Side-chain replacements in a minibinder against an EthD domain protein

The binder covers an acidic, mostly helical surface of an EthD domain-containing protein from Halobacteria, where aspartates and glutamates accompany a small nonpolar patch of leucine and alanines. All structures and binding effects here are a prediction model's presumably reasonable guesses, not measurements.

Target sequence: MIKQVEFLVRRDEYDHEEFVEWWQGDHADLARDLPGLKRYSTSVPTNPEAVAYDGVLELAFDDMAALEDAFDSETGQAVMADAADYIDFDAGERMIVEETVHVDER

Starting binder, 80 residues: MTVVEALEELIAWLRANIEENERDEFLKGKALAFYFRFARNPRANVSERRLERFYRELRERFGGAVEPYIEAFRRAYAAR

Folding the sequences together gives this model.
Amino acid sequence: MIKQVEFLVRRDEYDHEEFVEWWQGDHADLARDLPGLKRYSTSVPTNPEAVAYDGVLELAFDDMAALEDAFDSETGQAVMADAADYIDFDAGERMIVEETVHVDER
Amino acid sequence: MTVVEALEELIAWLRANIEENERDEFLKGKALAFYFRFARNPRANVSERRLERFYRELRERFGGAVEPYIEAFRRAYAAR
Repeated sequence: MIKQVEFLVRRDEYDHEEFVEWWQGDHADLARDLPGLKRYSTSVPTNPEAVAYDGVLELAFDDMAALEDAFDSETGQAVMADAADYIDFDAGERMIVEETVHVDER
Repeated sequence: MTVVEALEELIAWLRANIEENERDEFLKGKALAFYFRFARNPRANVSERRLERFYRELRERFGGAVEPYIEAFRRAYAAR
């Protein structure tokens, strides 16, 4: 499974609470409709003042083609444009990974 | 005219008037983001700061040609 992991930094004009309210609210409502999306989670730091990032984004797809198709879609275009109002893309980190699950107990 | 109908017309206009570059595709993407939001909730609230940024970006790129579409969206939003 291919996973996009991003460490997000908010744009200067927002505080952490404003960012999280948008990110986990209206933005998540938009992003959950990405075609081919298999898992989607947003994680916020337990101590925001101790770290440089406002959140960790995880999106999982079956393969690279599915990831690329999702972001080429109209939903994907909308997700990226919505994010640009809140996210400083130059300040964060992004990595595409192959996930190996060692334990899954739910 | 509803917010969704005004955004549909703006999006159609953008498809006919944008060029193949990152900035123009981005403006269409913002219009799509608003469209999906109001399609889900016609009475949604959007911050004045976000709306004014969007209008400014459209005007900077397209000048007066986009103004009727901005005005239609503004009026529909106010009357939602």

Binder helix 2 lies against target L30, E74, A78 and A81, while arginines on binder helix 3 reach target E13, D82 and D85. Each variant is made from, and compared with, the parent, meaning the best design so far.

G29M, in binder helix 2, is predicted to diminish binding sharply. The glycine only grazes target Q77, A78 and A81, and with methionine the binder cannot be placed reliably. There may be no room for a side chain between these helices.

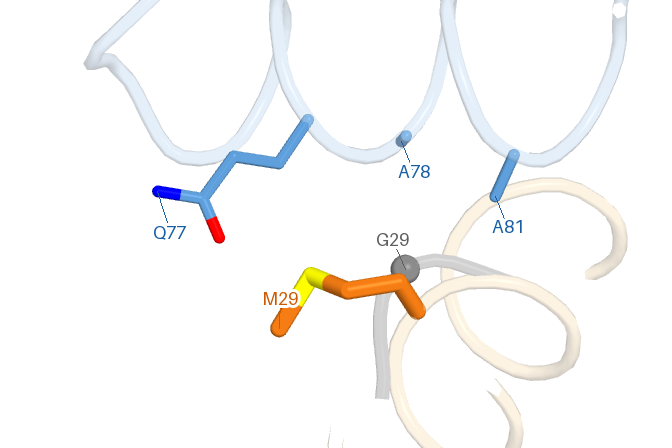
G29M beside target Q77, A78 and A81, with the old side chain gray, the new one orange and target residues blue. Dashes in these pictures mark polar contacts in a single prediction; the text follows the consensus of the predictions, so the two can differ.

F26L with A44R outperforms the parent in silico. In helix 2, leucine keeps the phenylalanine's contact with target A81 but loses A84. The loop arginine forms a salt bridge to target D26, where alanine had no lasting contact. Binder R37 shifts its salt bridge from target D26 to D82 and hydrogen-bonds to the D26 backbone. The added charge plausibly suits this acidic surface, though the two effects are not separated. Both replacements carry forward.

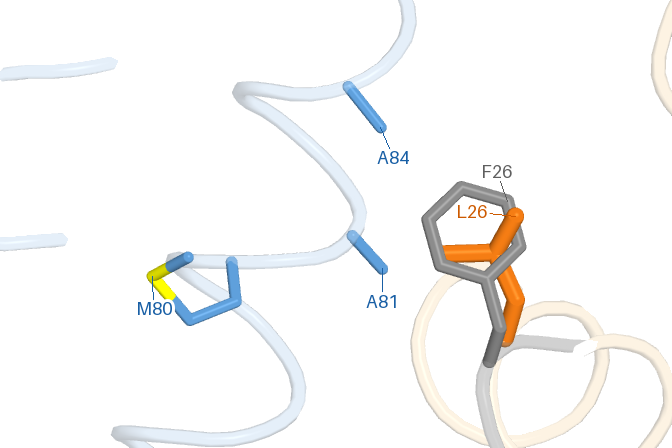
F26L with target M80, A81 and A84.

G29L underperforms the new parent by a wide margin in silico. As with methionine, the light contact with target Q77, A78 and A81 gives way to an uncertain binding arrangement, again suggesting crowding.

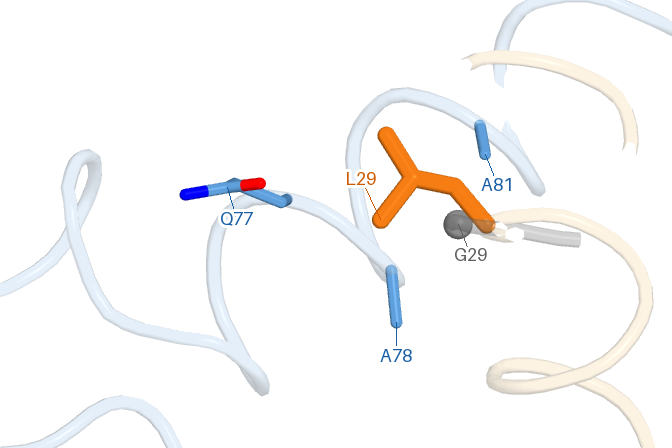
G29L with target Q77, A78 and A81.

Together, F36M, R37N and R50Y are predicted to diminish binding. Methionine retains the ring's contacts with target L30, E74, T75 and A78. Asparagine gives up the hydrogen bond to target D26 and the salt bridge to D82, while tyrosine, in helix 3, trades bridges to target D82 and D85 for a hydrogen bond to D82. Lost positive charge is a likely cost.

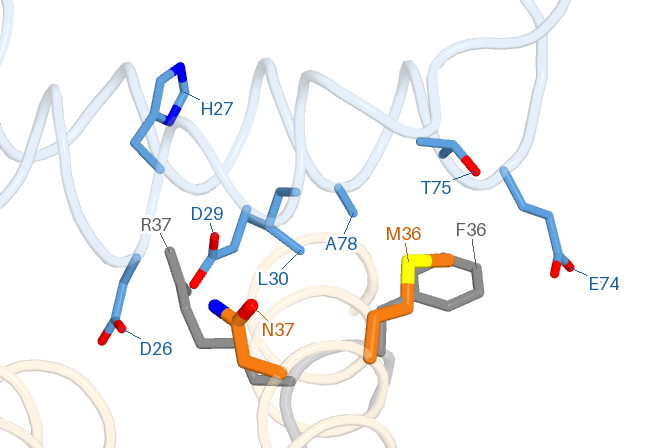
F36M and R37N with target D26, D29, L30, E74, T75 and A78.

R37L is predicted to boost binding and joins the parent. Leucine still rests against target D26, without the arginine's hydrogen bond or its bridge to D82. Binder R50 switches a salt bridge from target D85 to D26, and binder R40 and R53 settle against target R32 and D85, respectively. A nonpolar residue may fit here while letting nearby arginines share out the acids.

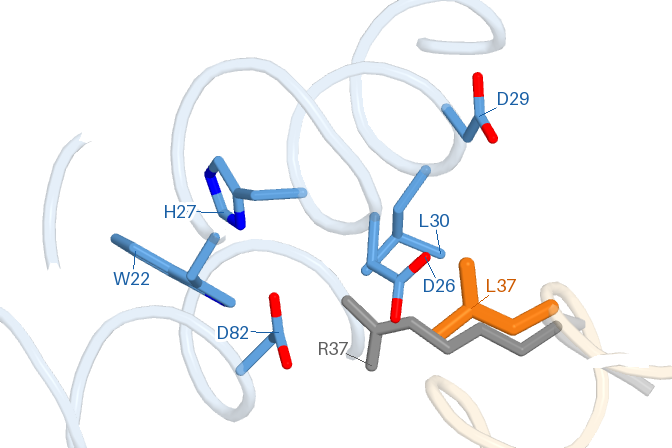
R37L with target W22, D26, D29, L30 and D82.

The variant carrying G29Y and R44A heavily underperforms in silico. Tyrosine lies against target Q77, binder F36 loses target E74 and T75, and alanine removes the loop's salt bridges to target D26 and D29. Both displacement of helix 2 and lost charge could contribute.

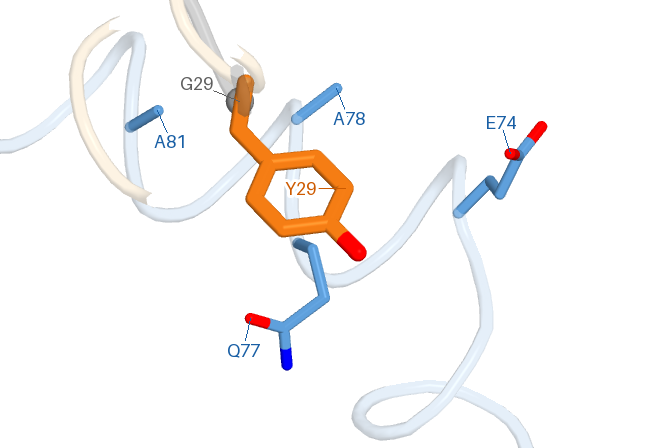
G29Y with target E74, Q77, A78 and A81.

Combining G29L, L32I and R44P is predicted to diminish binding greatly. Binder L29 meets target Q77, and I32 preserves the contact with target E74. Proline only brushes target D26, forfeiting the arginine's salt bridges, although the backbone of binder V46 gains a hydrogen bond to D26. Positions 29 and 44 are again the likelier causes.

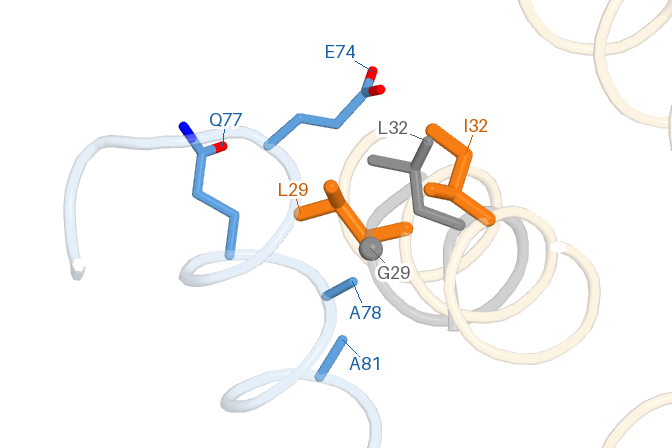
L32I and G29L with target E74, Q77, A78 and A81.

E20P leaves predicted binding about the same and is not kept. Neither side chain at this binder loop position engages the target consistently.

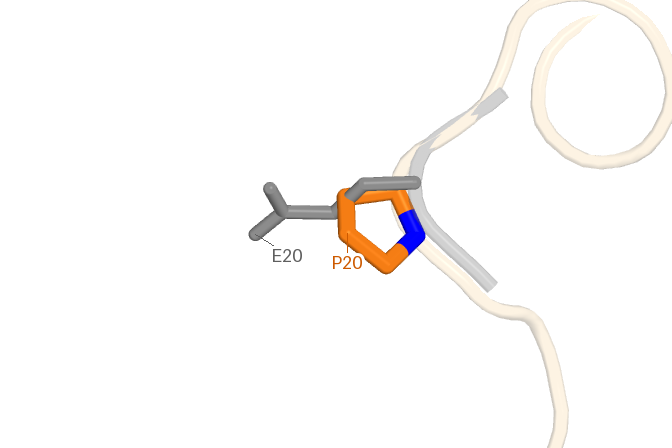
E20P, with no target residue near enough to draw.

In silico, R44K underperforms the parent. Arginine bridges to both target D26 and D29, whereas lysine pairs only with D26. Charge alone seems insufficient, perhaps because the broad guanidinium group spans neighboring carboxylates more easily.

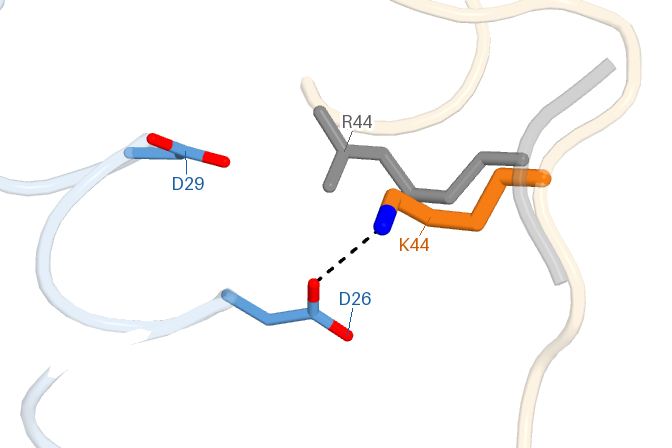
R44K with target D26 and D29.

E8R, in binder helix 1, performs much like the parent in silico and is set aside. Neither residue holds a target contact, suggesting that added positive charge needs a partner within reach.

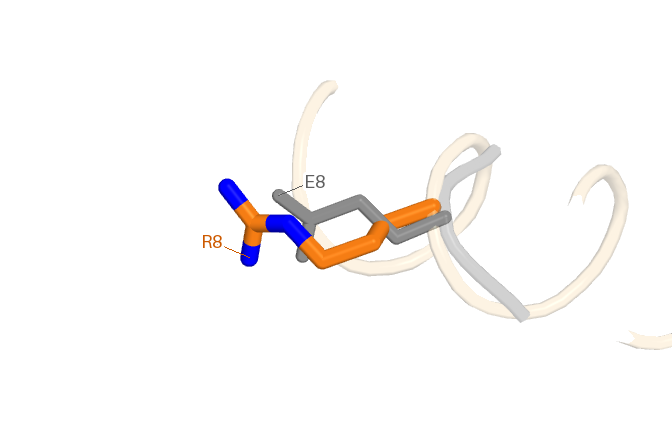
E8R, with no target residue close enough to show.

F36I, R40A and R49P are jointly predicted to diminish binding. Isoleucine keeps target L30 and T75 but loses E74 and A78. Alanine drops the salt bridge to target D33 and the hydrogen bond to the D29 backbone. Proline abandons target E13, Y14 and E18 and may also disturb binder helix 3. Any of these losses could matter.

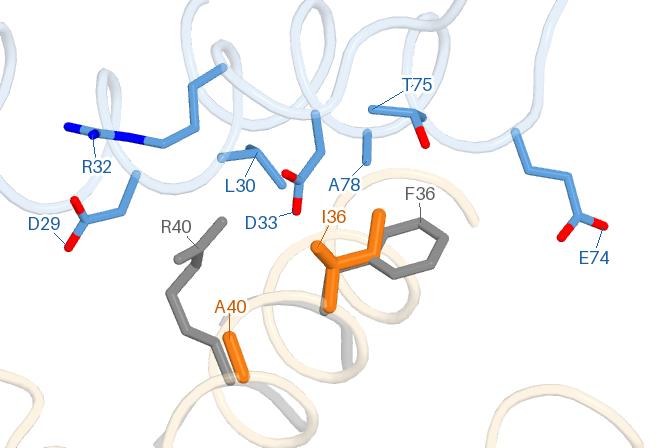
F36I and R40A with target D29, L30, D33, E74, T75 and A78.

With K30L, predicted binding is essentially unchanged, and the parent stays. The helix 2 lysine contacts target A81 and bridges to D85, while leucine only skims that area. Binder R50 moves a bridge from target D26 to D85, and binder E57 no longer sits near the like-charged D85, which may compensate.

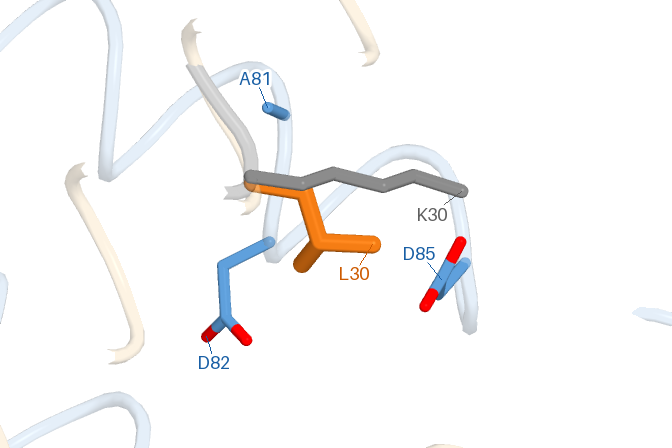
K30L with target A81, D82 and D85.

A variant with L32Y, F36Y and R49E underperforms in silico. Both tyrosines hydrogen-bond to target E74, but binder Y36 loses the snug fit against E74 and T75. Glutamate loses the arginine's contacts with target E13, Y14 and E18, and is probably repelled by the acids. The new hydrogen bonds apparently cannot cover these costs.

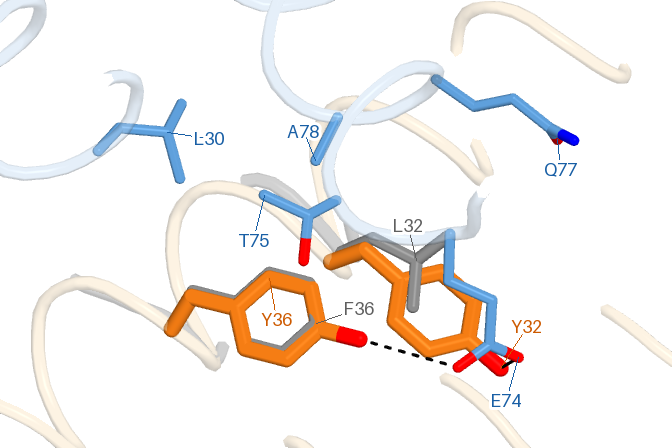
F36Y and L32Y with target L30, E74, T75, Q77 and A78.

A variant with N41D, R50K and E71Q outperforms in silico and becomes the parent. Lysine keeps the salt bridge to target D82 but lets go of D26 and Y86. Binder positions 41, in a loop, and 71, in helix 4, have no stable target contact before or after. The contacts do not explain this gain, and no single replacement can be credited.

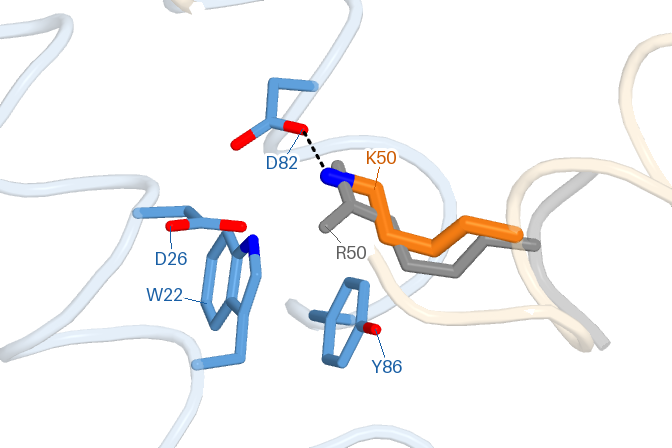
R50K with target W22, D26, D82 and Y86.

Pairing L32F with V46K is predicted to diminish binding substantially. Phenylalanine contacts target E74 as leucine does. The loop lysine turns a glancing contact with target D26 into a salt bridge, and binder K50 gains one to target D85. These apparent gains leave the drop unexplained.

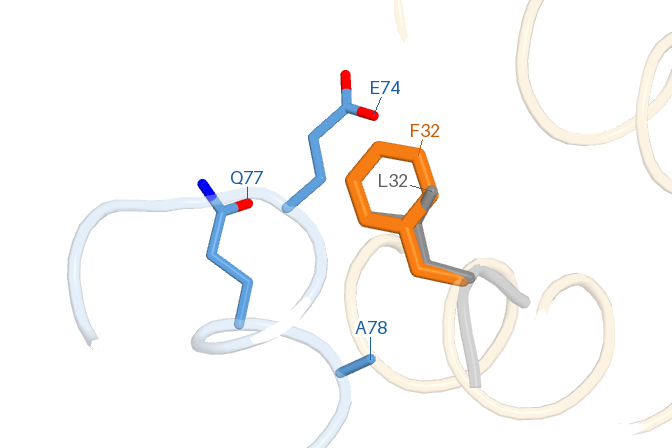
L32F with target E74, Q77 and A78.

R44A alone underperforms severely in silico. The salt bridges to target D26 and D29 vanish, and binder L37 loses target L30, although binder L26 picks up target A84. This isolates the loop arginine, which appears to anchor the end of helix 2.

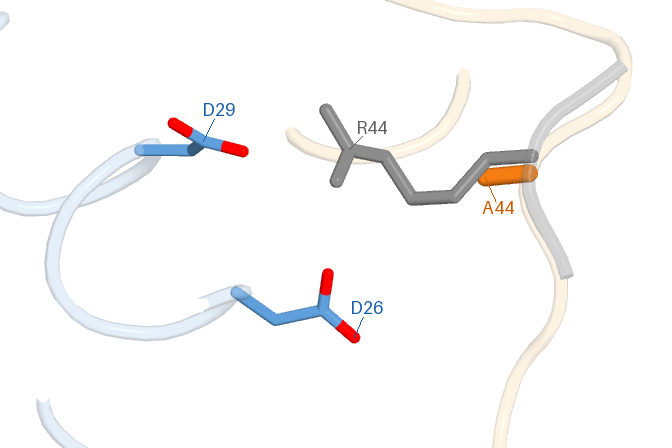
R44A with target D26 and D29.

The combination of F36L, R40N and R49W is predicted to diminish binding steeply. Leucine misses target E74 and A78, asparagine loses target D29, R32 and D33, and tryptophan stays against target Y14 without the salt bridge to E18. Reduced packing and lost charge pairing probably share the blame.

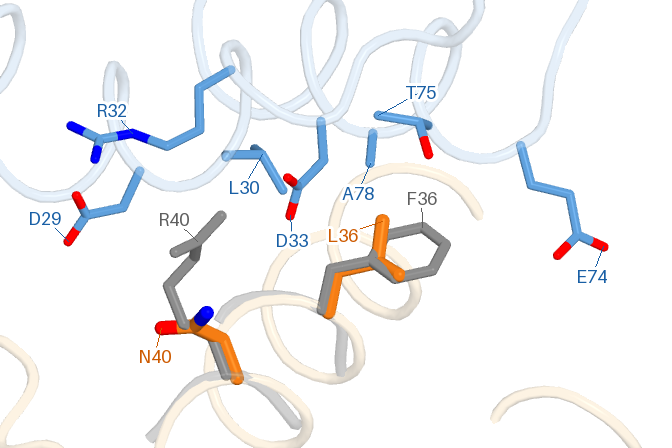
F36L and R40N with target D29, L30, R32, D33, E74 and A78.

The best design carries F26L, R37L, N41D, A44R, R50K and E71Q. It far outperforms the start in silico, with a confidently predicted interface.

Final sequence: MTVVEALEELIAWLRANIEENERDELLKGKALAFYFLFARDPRRNVSERKLERFYRELRERFGGAVEPYIQAFRRAYAAR

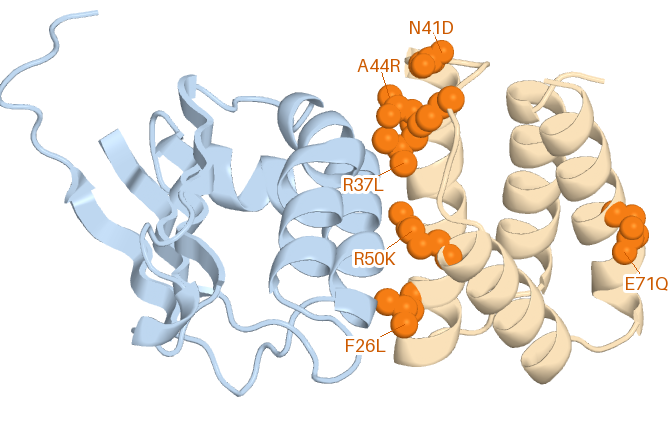
The final complex, with the target pale blue, the binder pale orange and side chains that differ from the start as orange spheres.

The predictions favor a close-fitting, largely nonpolar face on binder helix 2, flanked by well-placed positive charges. Glycine at 29 and alanine at 33 sit by target A78, and phenylalanine at 36 spans target L30, E74, T75 and A78. Leucines at 26, 32 and 37 meet target A81, E74 and the D26, D29 and L30 patch, respectively.

Among the binder's charges, arginine at 44, pairing with target D26 and D29, has the clearest support. Arginines at 40 and 49 reach target D33 and E18, and lysine at 50 reaches D82, though these positions, like 36, are changed only in combination. Binder R15 bridges to target E74, and R53 to E13 and D85, but neither is tested. The charge at binder position 30 appears dispensable. The predictions argue against bulk at 29, against replacing arginine at 44 even with lysine, and against assuming that an extra salt bridge or hydrogen bond makes a better design.